# Reading mutations in a minibinder against a DUF1801 protein

The target is a DUF1801 domain-containing protein from Bacteroidota.

Target sequence: MAKKETNLTLGISEPEKVNEFMKNLKHPMKDSVEYIRSVILSTDKQIGEGIYWNAPTFYFTGKMKPFDPKEYKRYIVGFVFNKQDCIRMVFLQGASVTNRSEILEGDFKDGRKLAVFNSLEDVKAKEADLKKIIKELIKQME

Starting minibinder sequence: MEEELEEIFNAKSFEFFKRVDKLLKKLFGKLSDEELENLIDNFFAARLYADSPEEYIEAVKEYIKEDLQ

Every structure and binding verdict here comes from a computed model of the interface, and none has been checked by experiment.

## Design 1: D to R at position 41, L to P at 48, A to G at 50

If these binder mutations were the only differences from the template (the best design so far, initially the starting sequence), would binding remain the same?

Prediction: No, it would fall sharply. In the template's third helix, D41 grazes target W53 and L48 rests against target W53 and L92. The backbone of loop residue A50 hydrogen-bonds to target R112. The variant has no reliable pose. Proline may disrupt the helix, but its effect is not isolated.

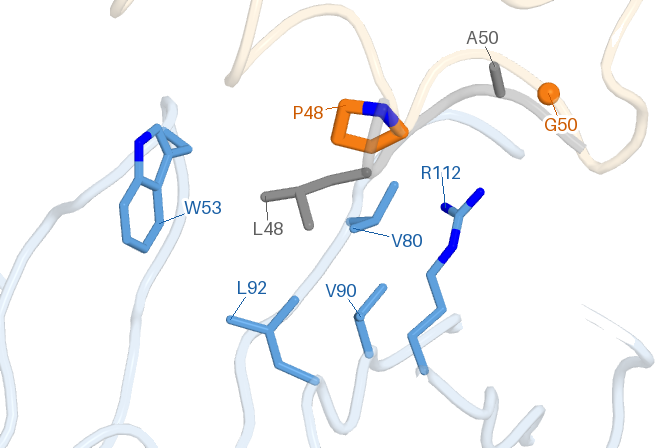
L to P at 48 and A to G at 50, overlaid on the template's pose near target W53, L92 and R112, with old side chains gray, new ones orange and target residues blue. The close-ups each come from a single predicted structure, whose polar contacts are dashed; the discussion ignores those that don't recur across predictions.

## Design 2: F to V at position 9, S to G at 13, F to Y at 17, Y to F at 49

Should we prioritize this combination when choosing binders to make?

Prediction: No, expected binding drops steeply. Binder F9, in helix 1, normally meets target F108 and R112. In helix 2, S13 and F17 lie by target K70 to Y72, while Y49 in helix 3 contacts target V80 and N82. The variant cannot be placed confidently, so the cause stays open.

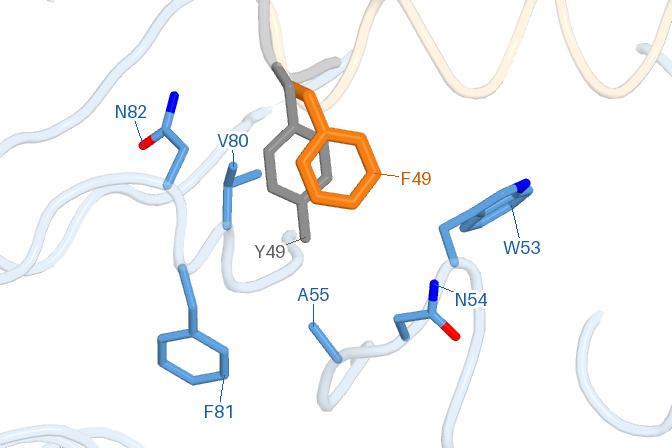
Y to F at 49, with target V80, F81 and N82.

## Design 3: F to D at position 9, F to Y at 14, F to I at 17

We need a binder at least as good as the template. Does this one clear that bar?

Prediction: No, it falls far short. Binder D9 loses phenylalanine's contacts with target F108 and R112 and only brushes target D110, another acid. In helix 2, position 14 shifts from target D68 to E71, and I17 keeps only target Y72. Binder A50 also loses its hydrogen bond. Lost aromatic packing plausibly outweighs the contacts gained elsewhere.

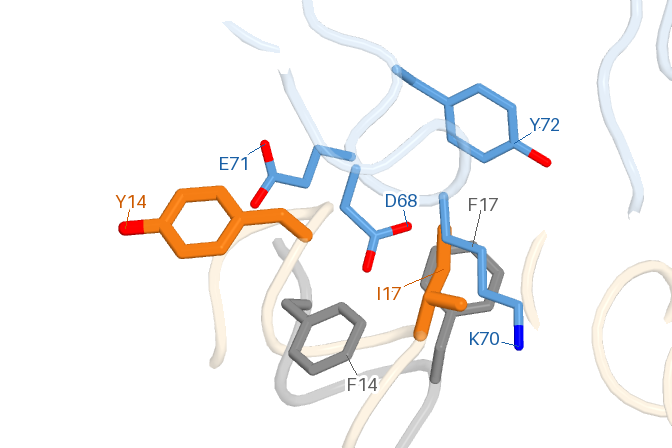
F to Y at 14 and F to I at 17, with target D68, E71 and Y72.

## Design 4: E to D at position 37, D to E at 41, A to E at 45

Do these helix 3 mutations improve or worsen binding?

Prediction: They improve modelled binding, and this design becomes the template. Where binder D41 hardly reaches the target, E41 hydrogen-bonds to target W53 and Y72. Position 37 moves from target K4 to A2, and position 45 stays against target W53. Glutamate's extra reach toward two hydrogen-bond donors is a likely explanation, though the mutations are not tested separately.

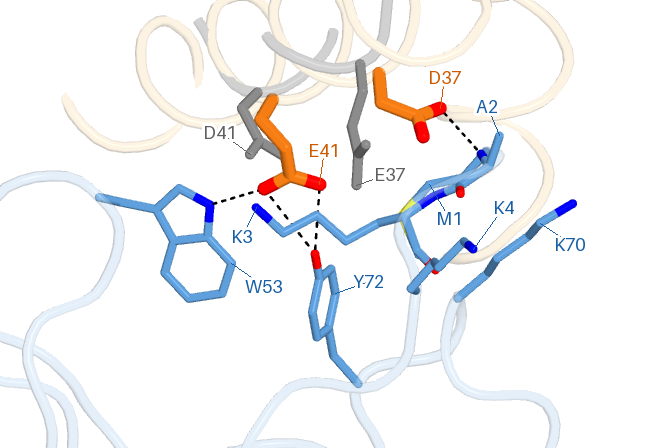
D to E at 41 and E to D at 37, with target A2, K4, W53 and Y72.

## Design 5: N to E at position 38, L to Y at 48, Y to N at 49

Is this helix 3 combination deleterious to binding?

Prediction: Yes, severely so in the model. Binder Y48 keeps leucine's partners, adds target Y75, V80 and V90, and hydrogen-bonds to that tyrosine. Binder N49 retains its backbone bond to target N82 but loses its packing and a bond to the backbone of target W53. Position 38 makes no lasting contact either way. Extra contacts at one position do not guarantee a better interface.

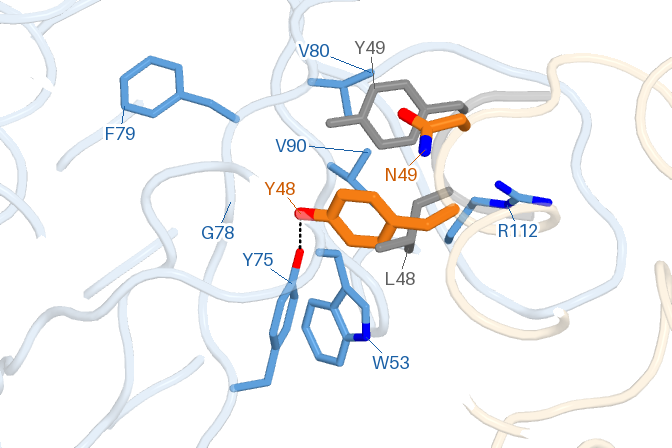
L to Y at 48 and Y to N at 49, with target W53, Y75, V80 and V90.

## Design 6: D to Y at position 37, E to F at 41, E to Y at 45, Y to G at 49

Do these mutations along helix 3 hurt binding?

Prediction: Yes, computed binding suffers greatly, and no dependable pose emerges. Phenylalanine cannot make binder E41's hydrogen bonds to target W53 and Y72, and glycine has no side chain to lay against target V80. Either loss could matter, as could the new tyrosines' bulk.

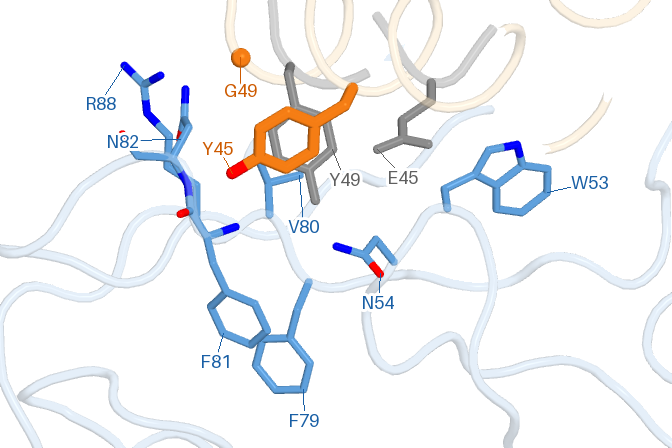
Y to G at 49 and E to Y at 45, with target W53, V80 and N82.

## Design 7: F to G at position 14, D to N at 67

If only these positions in helices 2 and 4 changed, would binding remain the same?

Prediction: No, it would increase, and both mutations enter the template. Binder F14 lies against target D68, K70 and E71, whereas G14 has no steady partner. Position 67 has none before or after. A large nonpolar ring may suit that charged patch poorly, but the contacts alone do not explain the gain.

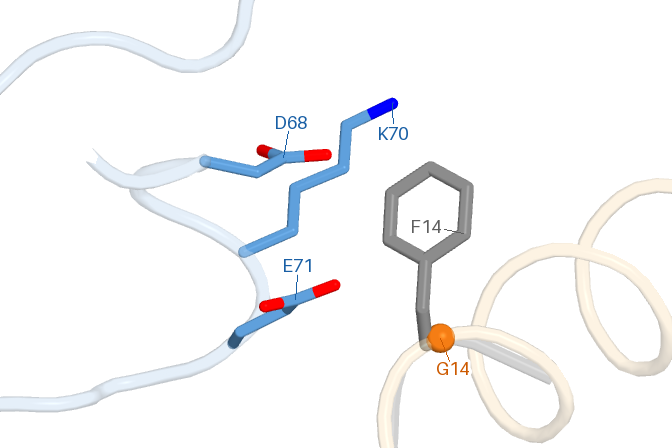
F to G at 14, with target D68, K70 and E71.

## Design 8: N to E at position 10, F to H at 17, K to R at 22

Do these mutations in helices 1 and 2 deserve priority?

Prediction: Not particularly; expected binding is about the same, and the template stays. Binder E10 still touches target K109, H17 preserves the contacts with target K70 and Y72, and position 22 remains unengaged. Histidine's ring seems an adequate substitute for phenylalanine's here.

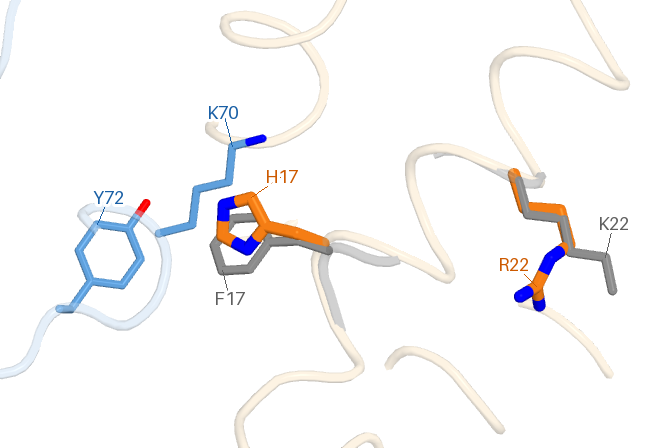
F to H at 17 and K to R at 22, with target K70 and Y72.

## Design 9: S to P at position 13, F to H at 17, R to A at 47, A to S at 50

Does this design at least match the template?

Prediction: Yes, it surpasses the template and replaces it. Binder P13 sits against target E71 and Y72, where serine only skims the former, and H17 keeps target K70. In helix 3, A47 gives up arginine's salt bridge to target D110, yet positions 47 and 50 retain their backbone bonds to target R112. The bridge appears dispensable, and proline's packing may contribute to the gain.

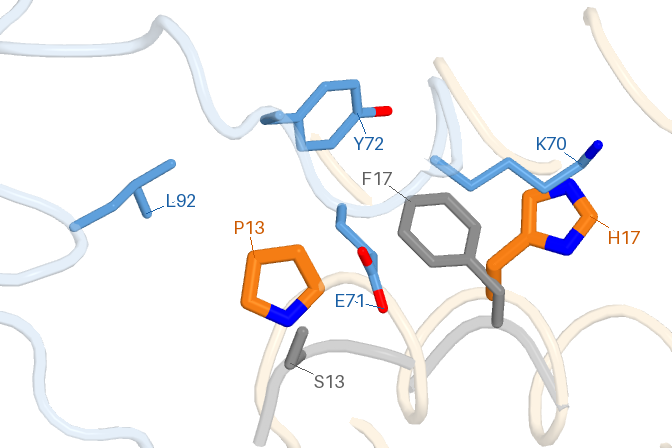
F to H at 17 and S to P at 13, with target K70, E71 and Y72.

## Design 10: F to L at position 9, K to E at 12, L to F at 48, D to E at 51

Is binding better or worse with these mutations?

Prediction: Much worse, with no trustworthy modelled pose. In the template's loops, K12 grazes target D110 and D51 forms a salt bridge with target R88. Positions 9 and 48, which face target F108 and W53 respectively, stay hydrophobic, and 51 stays acidic. Shape may therefore matter, although the charge reversal at 12 clouds that reading.

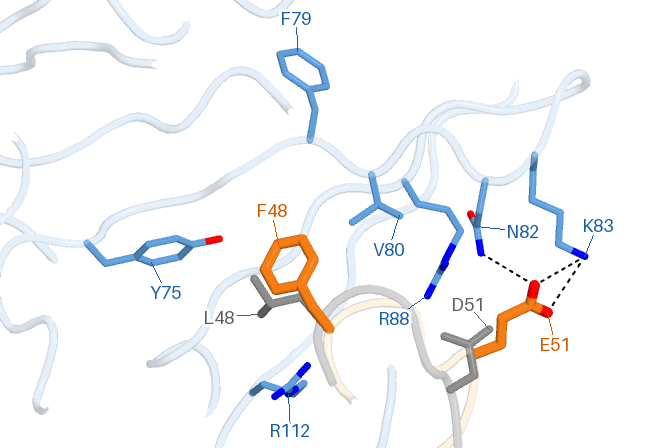
L to F at 48 and D to E at 51, with target V80, R88 and R112.

## Design 11: N to K at position 10, E to Y at 34, A to R at 47, L to V at 48

Are these mutations in helices 1 and 3 deleterious?

Prediction: Yes, strongly. Binder R47 restores the salt bridge to target D110, but V48 loses target W53 while gaining a backbone bond to target R112, and binder Y49 loses target F81. Position 10 keeps target K109, and 34 loses a faint contact with target M1. Valine may be too short to replace leucine.

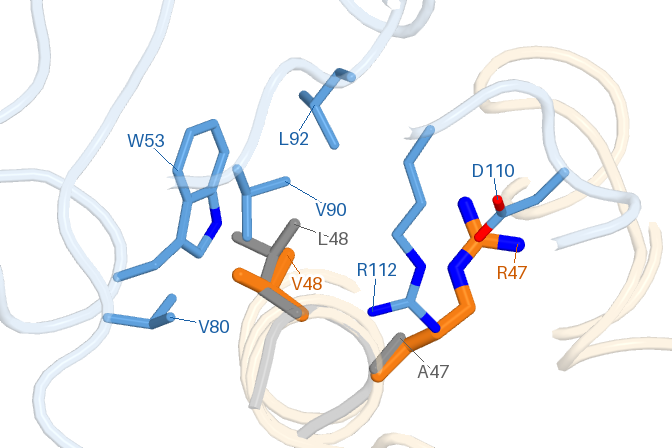
L to V at 48 and A to R at 47, with target W53, D110 and R112.

## Design 12: E to Q at position 45, Y to Q at 49

Do two glutamines in helix 3 hurt binding?

Prediction: No, computed binding is essentially unchanged, and the template stays. Binder Q45 still meets target W53. Binder Q49 keeps target V80 and the backbone bond to target N82, but loses target F81 and the bonds to target W53 and N54. Elsewhere, positions 9 and 14 gain backbone hydrogen bonds while 41 and 50 each lose a bond, so the changes may offset one another.

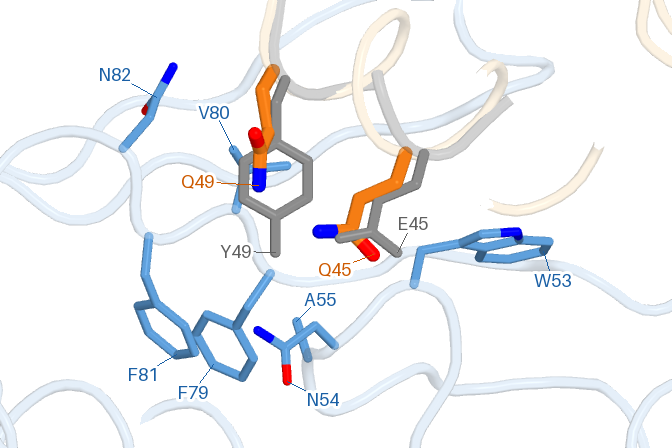
Y to Q at 49 and E to Q at 45, with target W53, V80 and N82.

## Design 13: F to K at position 9, K to N at 12, G to R at 14

With everything else held fixed, would binding stay the same?

Prediction: No, it would decrease greatly, and the model finds no convincing pose. Lysine replaces the binder ring that rests on target F108 and R112, and arginine adds bulk near target K70. Lost packing and repulsion between positive charges are both plausible causes.

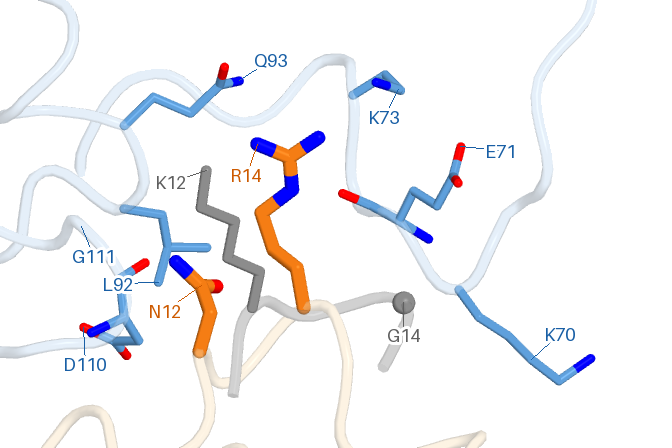
G to R at 14 and K to N at 12, overlaid on the template's pose near target K70, E71 and D110.

## Design 14: E to P at position 34, A to E at 47, L to I at 48

Should this helix 3 variant move up our list?

Prediction: No, expected binding falls a long way. Binder E47 gains a salt bridge to target R112 but sits near the like charge of target D110. Binder I48 keeps target W53 and adds V90, while binder Y49 loses target F81. Charge repulsion, isoleucine's branching or helix strain from P34, which has no steady contact, could each contribute.

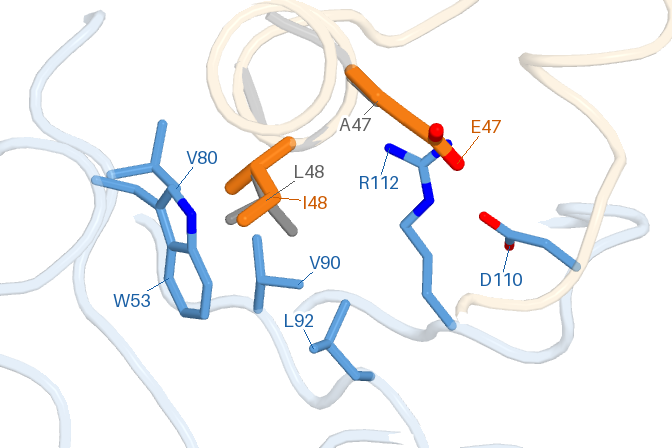
L to I at 48 and A to E at 47, with target W53, V90, D110 and R112.

## Design 15: A to Y at position 11, D to E at 33, L to W at 48, S to Q at 50

Do these loop and helix 3 mutations strengthen or weaken binding?

Prediction: They greatly weaken modelled binding. Binder W48 reaches beyond target W53 to Y75, V90 and L92, but binder Q50 loses the backbone bond to target R112, and binder Y49 again loses target F81. Contacts at 11 and 33 are unchanged. The large indole may displace its neighbours.

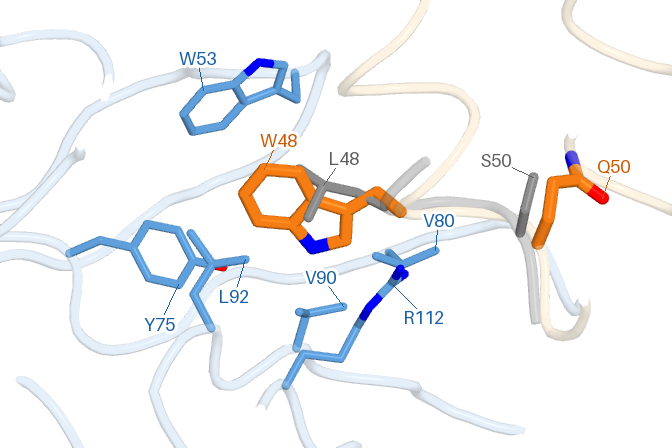
L to W at 48 and S to Q at 50, with target W53, Y75, L92 and R112.

## Design 16: F to I at position 9, E to D at 41, L to N at 48

Is this combination harmful to binding?

Prediction: Yes, very harmful, and the computed pose is uncertain. Aspartate shortens the binder side chain that reaches target W53 and Y72, asparagine makes a hydrophobic contact polar, and position 9 loses its ring. Their effects cannot be separated.

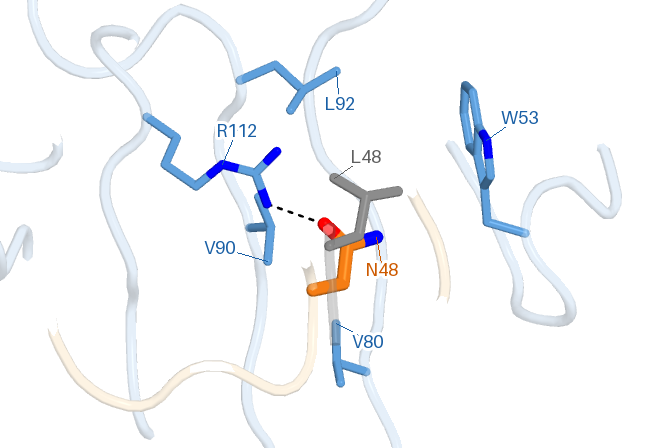
L to N at 48, with target W53, V90 and L92.

## Design 17: N to R at position 10, F to Y at 44, D to L at 51

Does binding suffer with these mutations?

Prediction: Yes, modelled binding declines. In helix 3, Y44 keeps phenylalanine's contacts with target W53 and Y72 but loses target L92. Binder L51 touches target R88 without aspartate's salt bridge, and R10 still meets target K109. Either the lost packing or the lost charge pairing could account for the decline.

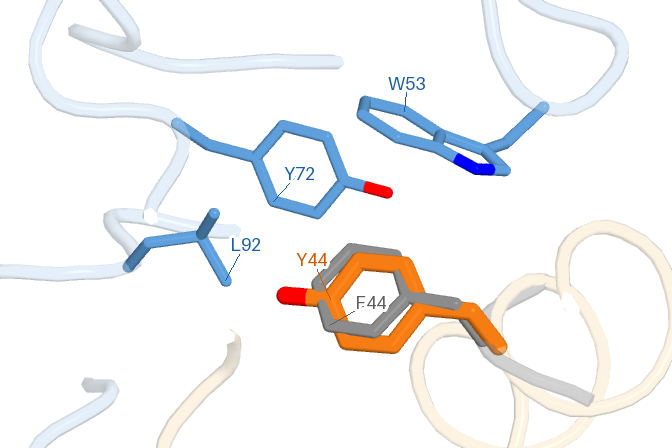
F to Y at 44, with target W53, Y72 and L92.

## Design 18: E to I at position 41, F to I at 44, L to E at 48, D to M at 51

If these were the only changes to the template, would binding hold steady?

Prediction: No, it would drop sharply, with no credible pose. The binder loses the groups that bond to target W53, Y72 and R88, along with the ring at 44, and gains a charge at 48 facing a nonpolar surface. Several of these changes probably act together.

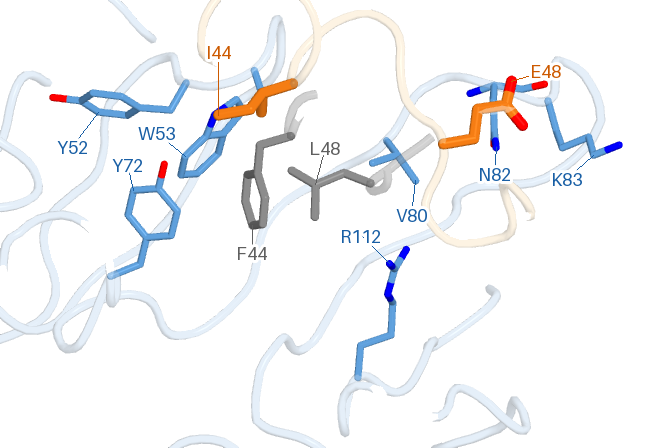
L to E at 48 and F to I at 44, overlaid on the template's pose near target W53, Y72 and V80.

## What this target wants from a binder

Design 9, which also carries the mutations of designs 4 and 7, is the best overall. It has a confidently modelled interface and is predicted to bind far better than the starting design.

Final sequence: MEEELEEIFNAKPGEFHKRVDKLLKKLFGKLSDEELDNLIENFFEAALYSDSPEEYIEAVKEYIKENLQ

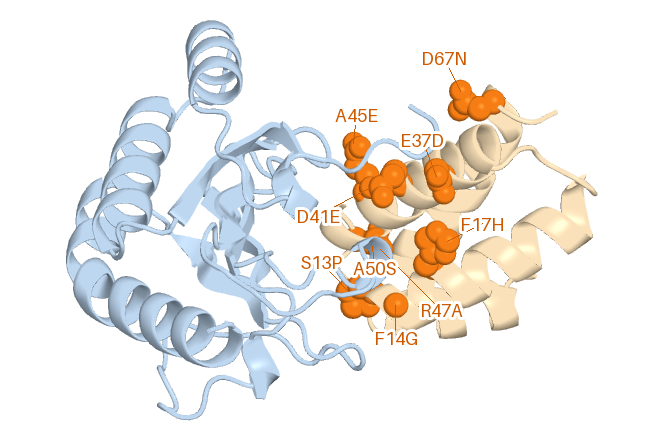
The final complex, with the target pale blue, the binder pale orange and side chains that differ from the start as orange spheres.

The predictions favor a third helix built around target W53: glutamate at 41 to hydrogen-bond with target W53 and Y72, phenylalanine at 44 to cover them and target L92, and leucine at 48. Binder Y49 adds packing and hydrogen bonds, though glutamine is tolerated alongside Q45. The binder backbone at 47 and 50 engages target R112, with small side chains sufficient, and binder D51 pairs with target R88. In the first two helices, the favored residues are F9 against target F108 and R112, and compact P13, G14 and H17 beside target K70 to Y72.

The predictions argue most against replacing binder L48 or F9, since every design that does so fares far worse, even with similar residues or added contacts. They also discourage a shorter or nonpolar residue at 41 and an acid at 47 beside target D110. Because every design changes several positions, these preferences remain inferences from combinations.